The target is a bacterial DUF86 domain-containing protein.

Target sequence: MQLEEKTLLHDVLIAAERIKSFTHGKDFPTYQIDDMLRAAVERQLEIIGEALNQLSRTNPDLAGRITEYQRIIAFRNILIHGYAQVDNRLVWSVVNDKLPILLVEVRRLLEE

Starting minibinder sequence: HNYDIRALHRELMRLIRRFGYLVRKYKAAIEAAAPDEAEIKRVLDQTLDAGEALDNFVDWLIRQGIADEVLNQ

Modelled complex:
Amino acid sequence: MQLEEKTLLHDVLIAAERIKSFTHGKDFPTYQIDDMLRAAVERQLEIIGEALNQLSRTNPDLAGRITEYQRIIAFRNILIHGYAQVDNRLVWSVVNDKLPILLVEVRRLLEE
Amino acid sequence: HNYDIRALHRELMRLIRRFGYLVRKYKAAIEAAAPDEAEIKRVLDQTLDAGEALDNFVDWLIRQGIADEVLNQ
């Protein structure tokens, strides 16, 4: 694994861990009303999506080892560029259903 | 460029509408009086698939240099 690819995976790991920390012990009603929490989560998702997008261009086989990486990139693009409405409940569901898998997979790839 | 801009605009709008429909369907499934976890998961996956299809199309438009033309129909 090249140094650039390790850096991208590390960026994903750090951003995902931040989301986990920001959302720890919180529920959707809290997420819904806290503008700063939502902005912080959305910023970290932007970092994740950009890092995965760069990884997919540099080493598509390595990116392909991350479960649903295309869905994560696409979700970030819609969220940030606003060409369709993304509901806060959908963001919360992606964070809770997809982020734990991403963390496990990225940690594993960085240990190889 | 020999693109049919009106046809591409119609396809873009179709993809946007399908994604929006699935987001609303997902919300309704969560808010149902008797939530069905299998239905909620299935609709989430459908919504994310629709999002990927939309993003792939937009990305293709950008790479062809025609995204502004198609959006401004």

All structures and binding effects described here are computed predictions, and none has been measured in an experiment.

## Round 1: E52D

Predicted engagement of the target falls sharply with E52D. In the starting design, which serves as the first template, E52 on the binder's second helix rests against target Q70 and A74. The variant cannot be placed reliably on the target. Aspartate keeps the charge but has one methylene fewer, so the nonpolar part of the side chain may be what matters here.

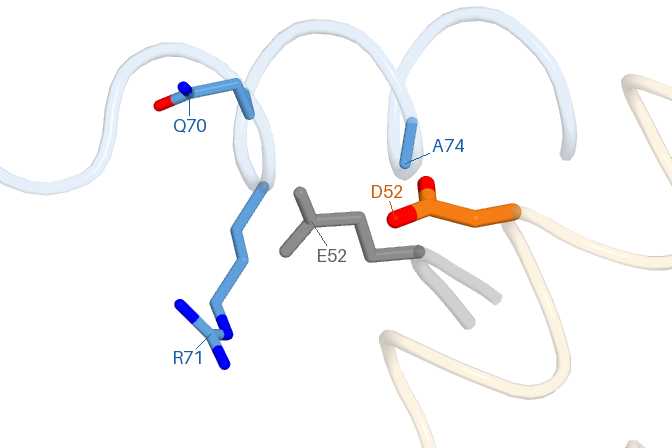
Binder mutation E52D, with the old side chain in gray, the new one in orange, and target Q70, R71 and A74 in blue. These views use one predicted model apiece and draw its polar contacts as dashes; the text goes by what most predictions agree on, which may be fewer bonds.

## Round 2: D55L

According to the model, D55L probably lowers affinity a great deal. Binder D55, on helix 2, touches target A74 and N77 and forms hydrogen bonds with target N77 and Y83. Leucine is similar in shape, but its side chain cannot make those bonds, which may explain why no clear binding mode emerges.

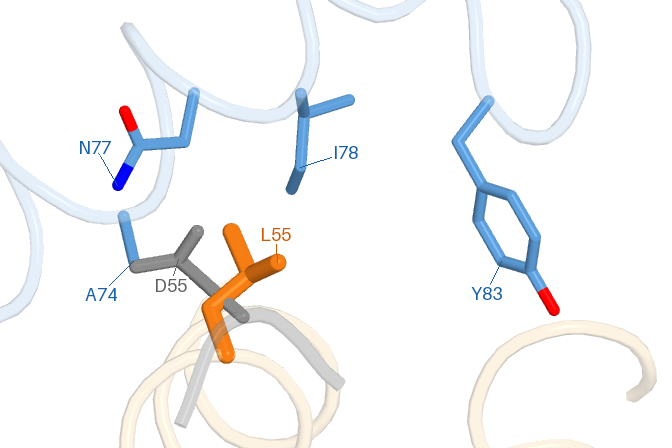
Binder mutation D55L beside target A74, N77, I78 and Y83.

## Round 3: V23L+D55Y

With V23L+D55Y installed, the design is expected to be a far poorer binder. On helix 1, binder V23 only grazes target D87 and L90, whereas binder D55 makes hydrogen bonds that a bulky tyrosine would struggle to reproduce. Suspicion falls on D55Y, but the variant's contacts are uncertain and the two effects cannot be separated.

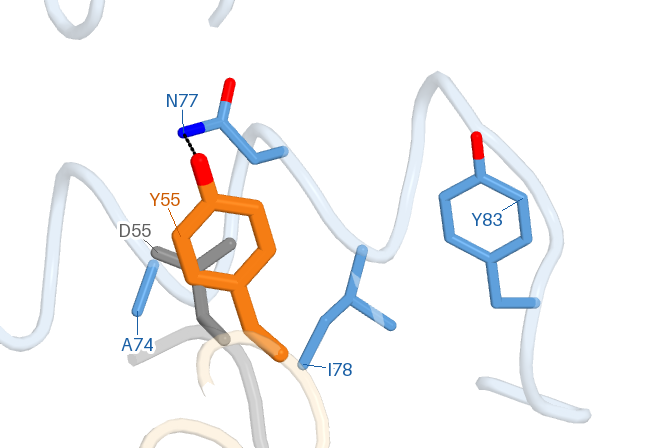
Binder mutation D55Y with target A74, N77, I78 and Y83.

## Round 4: D49E

For D49E, predicted affinity is much lower than the template's. Binder D49, on helix 2, forms a salt bridge with target R71. Glutamate offers the same charge one methylene farther out, yet yields no dependable complex. The pairing may therefore require a precisely placed carboxylate.

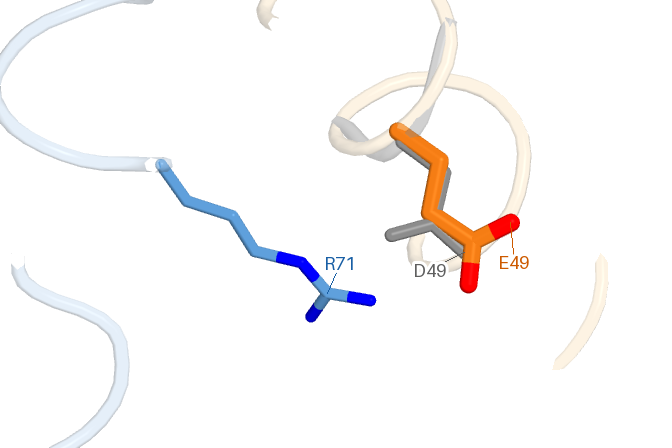
Binder mutation D49E near target R71, with the variant laid onto the template's pose.

## Round 5: I30R

Set against the template, the I30R variant is predicted to bind more weakly. Binder I30, on helix 1, lies against target R89, whose side chain has a hydrocarbon stem as well as a charged tip. The new arginine's position is unresolved, but repulsion between the two positive charges is a plausible cause.

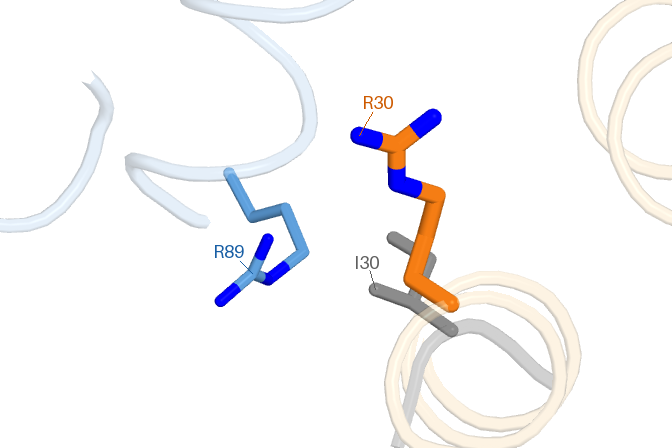
Binder mutation I30R next to target R89.

## Round 6: L48A

Modelled engagement drops steeply with L48A. Binder L48 extends from helix 2 to meet target R71, the arginine that also pairs with binder D45 and D49. The variant has no well-defined place on the target. Trimming leucine to a methyl group probably leaves a gap beside those salt bridges.

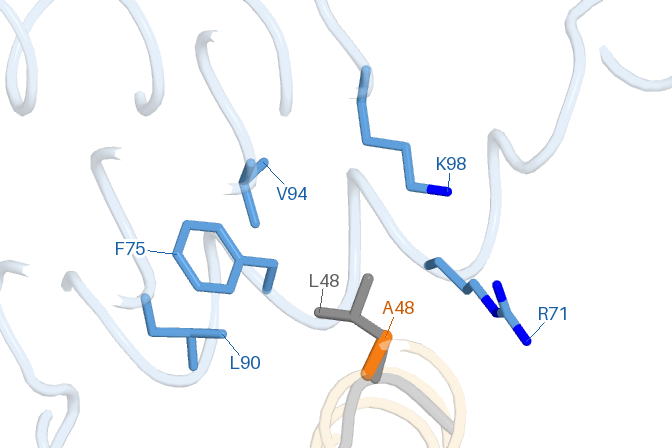
Binder mutation L48A, superimposed on the template's pose, with target R71, F75, L90, V94 and K98.

## Round 7: T47Y

The model suggests that T47Y leaves affinity about the same. Binder T47, on helix 2, contacts target L90, while the tyrosine instead forms a hydrogen bond with target D87, and the binder sits differently on the target. The new arrangement appears to be an even trade, so the template is kept.

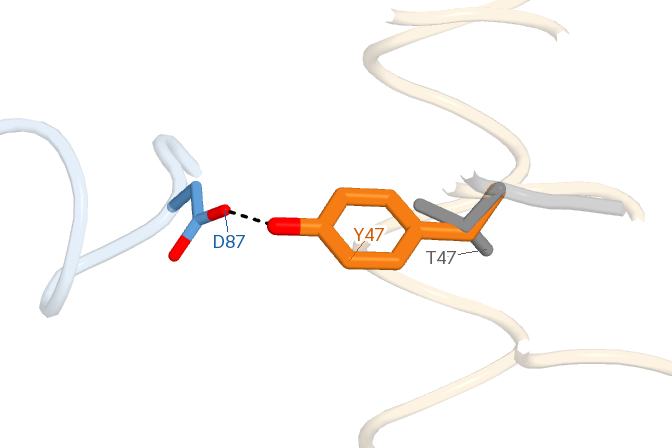
Binder mutation T47Y and target D87, with the old binder laid onto the new pose.

## Round 8: D55I

Carrying D55I, the design is predicted to be a much inferior binder. Like leucine, isoleucine has no polar group to replace the hydrogen bonds from binder D55 to target N77 and Y83, and the bound arrangement is again uncertain. Nonpolar bulk seems a poor substitute for those bonds.

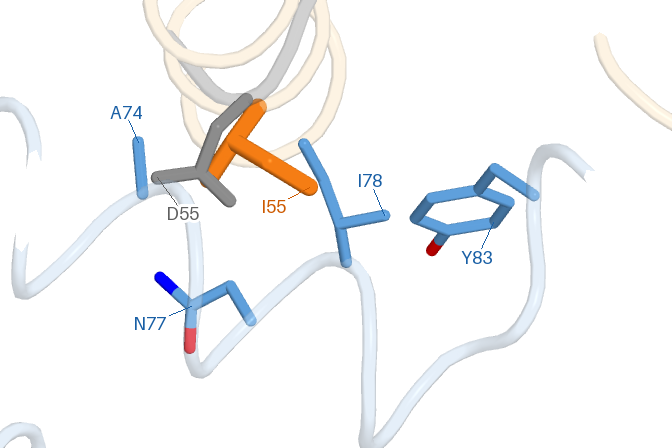
Binder mutation D55I among target A74, N77, I78 and Y83.

## Round 9: L54W

Variant L54W has lower computed affinity than the template. Binder L54, on helix 2, leans on the ring of target Y83. Tryptophan could in principle offer that ring more surface, but no trustworthy structure supports such a contact. The indole may simply be the wrong shape for the space.

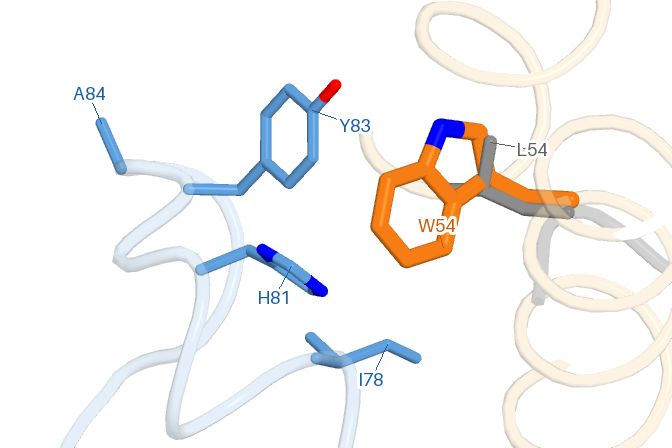
Binder mutation L54W with target I78, H81, Y83 and A84.

## Round 10: D49W

Compared with the template, D49W is expected to bind far more weakly. Tryptophan removes the salt bridge between binder D49 and target R71. Aromatic rings can stack against arginine, but no settled complex shows that here. Together with D49E, this suggests that both the charge and the short reach of aspartate count.

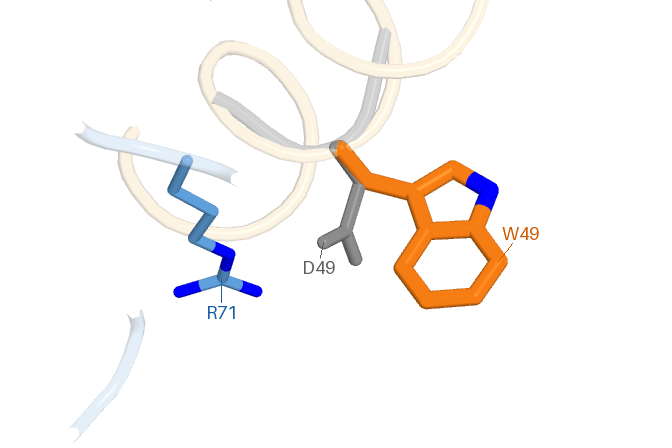
Binder mutation D49W by target R71, with the variant overlaid on the template's pose.

## Round 11: K27A+D45E

Predicted engagement wanes greatly in the K27A+D45E variant. Binder K27, on helix 1, forms a salt bridge with target D87, which alanine cannot keep. Binder D45, on helix 2, pairs with target R71 and K98 while lying close to the like charge of target E68, and a longer acid might upset this balance. The new contacts are undetermined, and either mutation or both could be responsible.

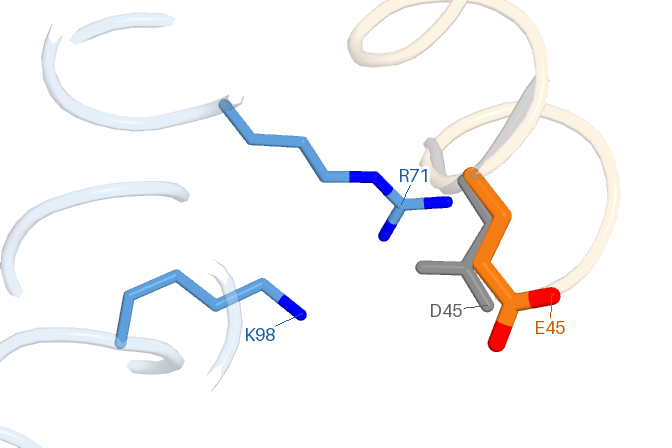
Binder mutation D45E, placed in the template's pose, with target R71 and K98.

## Round 12: Y26H

By the model's estimate, Y26H probably gives affinity a large boost. Binder Y26, on helix 1, lies against target L90 and S93 and forms a hydrogen bond with the serine. Histidine keeps that bond and the L90 contact, but no longer presses against S93. Elsewhere, binder V23 now meets target D87 and binder L48 reaches target K98, while binder K27 loses its contact and salt bridge with target D87.

The smaller ring may let the helices settle more favorably while still satisfying the serine. The Y26H variant becomes the template.

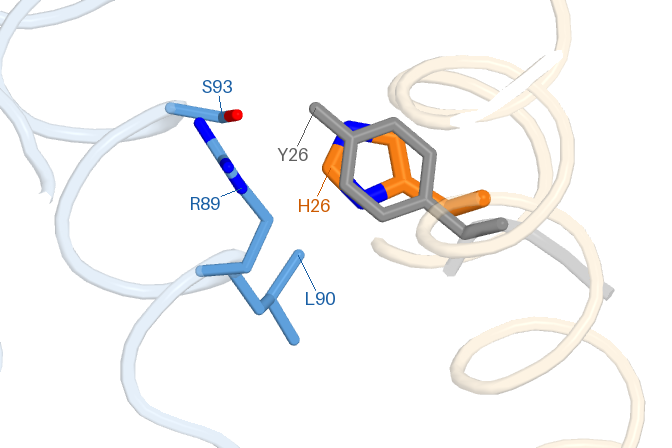
Binder mutation Y26H beside target R89, L90 and S93.

## Round 13: V23S

With V23S added, the design is expected to be a better binder. Binder V23 sits against target D87 in the template, whereas serine only brushes target D87 and L90, and the salt bridge from binder K27 to D87 returns. A small polar residue may be an easier neighbor for the carboxylate, leaving room for the lysine. V23S is carried forward with Y26H.

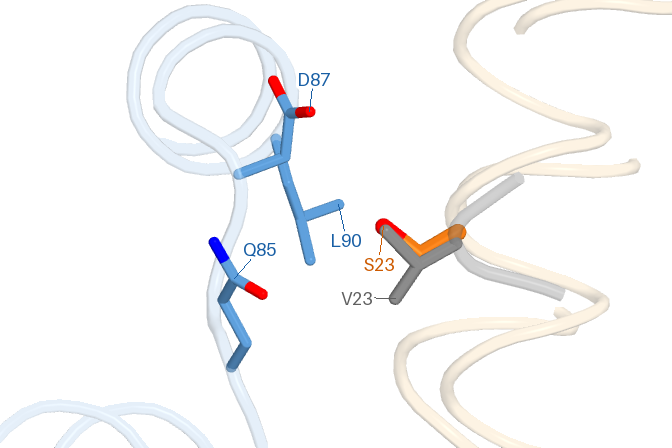
Binder mutation V23S near target Q85, D87 and L90.

## Round 14: L48T+L54V

Modelled affinity for L48T+L54V is far below that of the template. Binder L48 now nestles among target R71, F75, V94 and K98, and binder L54 touches target I78 and Y83. The variant cannot be positioned with any certainty. Both replacements are shorter and branched at the beta carbon, which could cost nonpolar contact and helix stability, though the share of each is unknown.

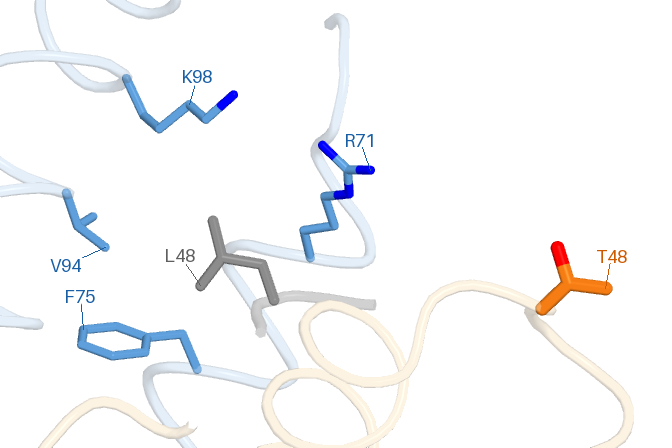
Binder mutation L48T, laid onto the template's pose, among target R71, F75, V94 and K98.

## Round 15: D45E+D49S

Relative to the template, D45E+D49S is predicted to bind much less tightly. Both binder aspartates form salt bridges with target R71, and D45 also pairs with target K98. Lengthening one acid and removing the other plausibly disrupts this network, and no reliable complex results. D45E has appeared only alongside other mutations, so its own cost remains unclear.

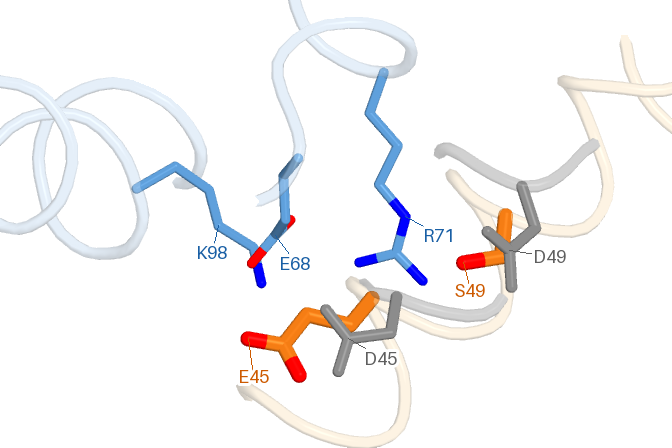
Binder mutations D45E+D49S, overlaid on the template's pose, with target E68, R71 and K98.

## Round 16: L54N+D55K

Computed engagement declines sharply with L54N+D55K. Asparagine puts a polar amide where binder L54 meets target I78 and Y83. Lysine puts a long, positive side chain where binder D55 touches target A74 and accepts a hydrogen bond from target N77. Either mismatch could explain the loss, and the variant's placement is too doubtful to distinguish them.

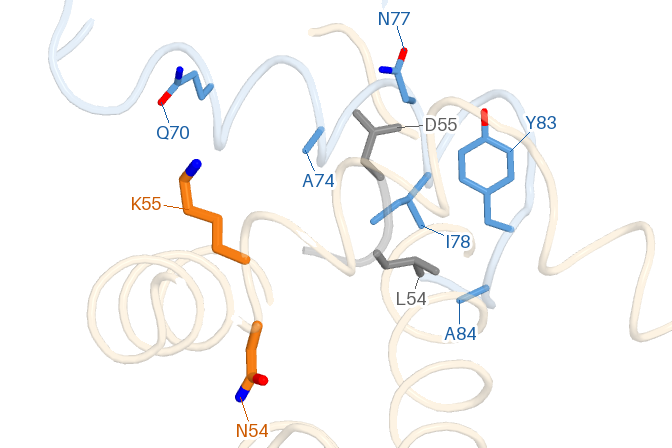
Binder mutations L54N+D55K, set in the template's pose, with target Q70, A74, N77, I78, Y83 and A84.

## Round 17: D55L

On the current template, the model indicates that D55L probably reduces affinity severely. Binder D55 still contacts target A74 and forms a hydrogen bond with target N77, while leucine again gives no clear binding mode. The gains on helix 1 apparently do not make this polar contact on helix 2 dispensable.

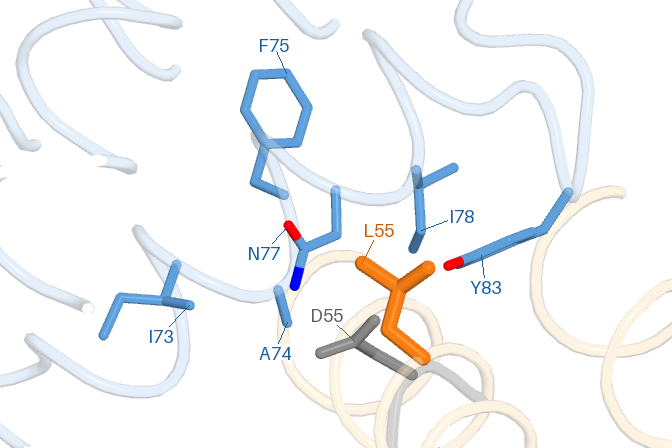
Binder mutation D55L, superimposed on the template's pose, with target I73, A74, F75, N77, I78 and Y83.

## Round 18: E31D

With E31D in place, the design is predicted to be a roughly equivalent binder. Binder E31, on helix 1, makes only glancing contact with target R89, as does the aspartate. Shortening an acid seems to matter little at the edge of the interface, and the template keeps E31.

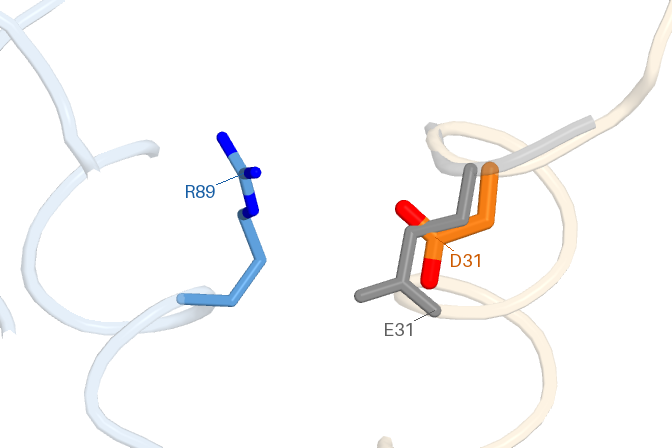
Binder mutation E31D alongside target R89.

## Round 19: E52V+D59Q

Variant E52V+D59Q has higher predicted affinity than the template. At binder position 52, valine keeps the contact with target A74 and exchanges target Q70 for R71. Farther along helix 2, binder D59 has no lasting contact, while glutamine just skims target N77 and Y83. Binder H26 also loses a contact with target R89.

Valine may suit the methyl group of A74 and the hydrocarbon stem of R71, consistent with the poor result for the more polar aspartate in round 1. Neither mutation is tested alone, however, so the gain belongs to the pair, and both are kept.

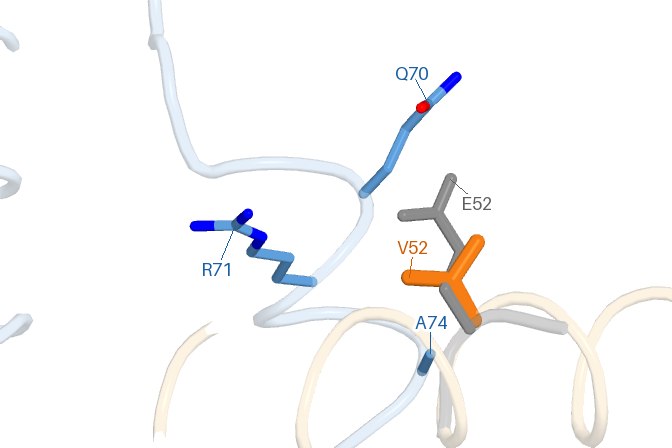
Binder mutation E52V with target Q70, R71 and A74.

## The final design

The best design overall is V23S+Y26H+E52V+D59Q. It is predicted to bind far better than the starting design, and its interface is modelled with confidence.

Final sequence: HNYDIRALHRELMRLIRRFGYLSRKHKAAIEAAAPDEAEIKRVLDQTLDAGVALDNFVQWLIRQGIADEVLNQ

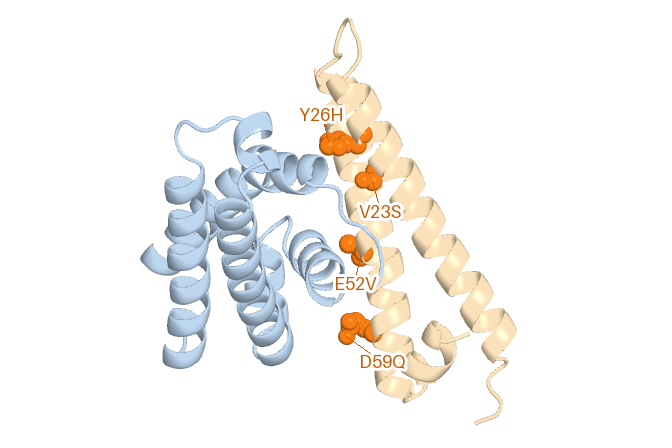
The whole final complex, with the target in pale blue, the binder in pale orange, and the side chains of V23S+Y26H+E52V+D59Q as orange spheres.

## What the target wants

On the binder's second helix, the predictions favor short acids: D49 for target R71, and D55 for target N77 and Y83. Binder D45 serves target R71 and K98, though its importance is less certain. Leucine is favored at binder position 48, against target R71, F75, V94 and K98, and at 54, against target I78 and Y83. A compact nonpolar valine at binder position 52 does well, at least together with Q59.

On the first helix, the predictions favor histidine at 26 for target L90 and S93, isoleucine at 30 for target R89, and a small serine at 23, which appears to let binder K27 pair with target D87. Binder F19, L44 and V58 supply further nonpolar contact but are never varied, while T47Y and E31D make little predicted difference.

The changes to avoid in the binder are replacing D49 or D55, shrinking L48, enlarging L54 to tryptophan, and placing aspartate at 52 or arginine at 30. Even an exchange between aspartate and glutamate, tolerated at the rim, can carry a large predicted cost where the side chain is closely engaged with the target.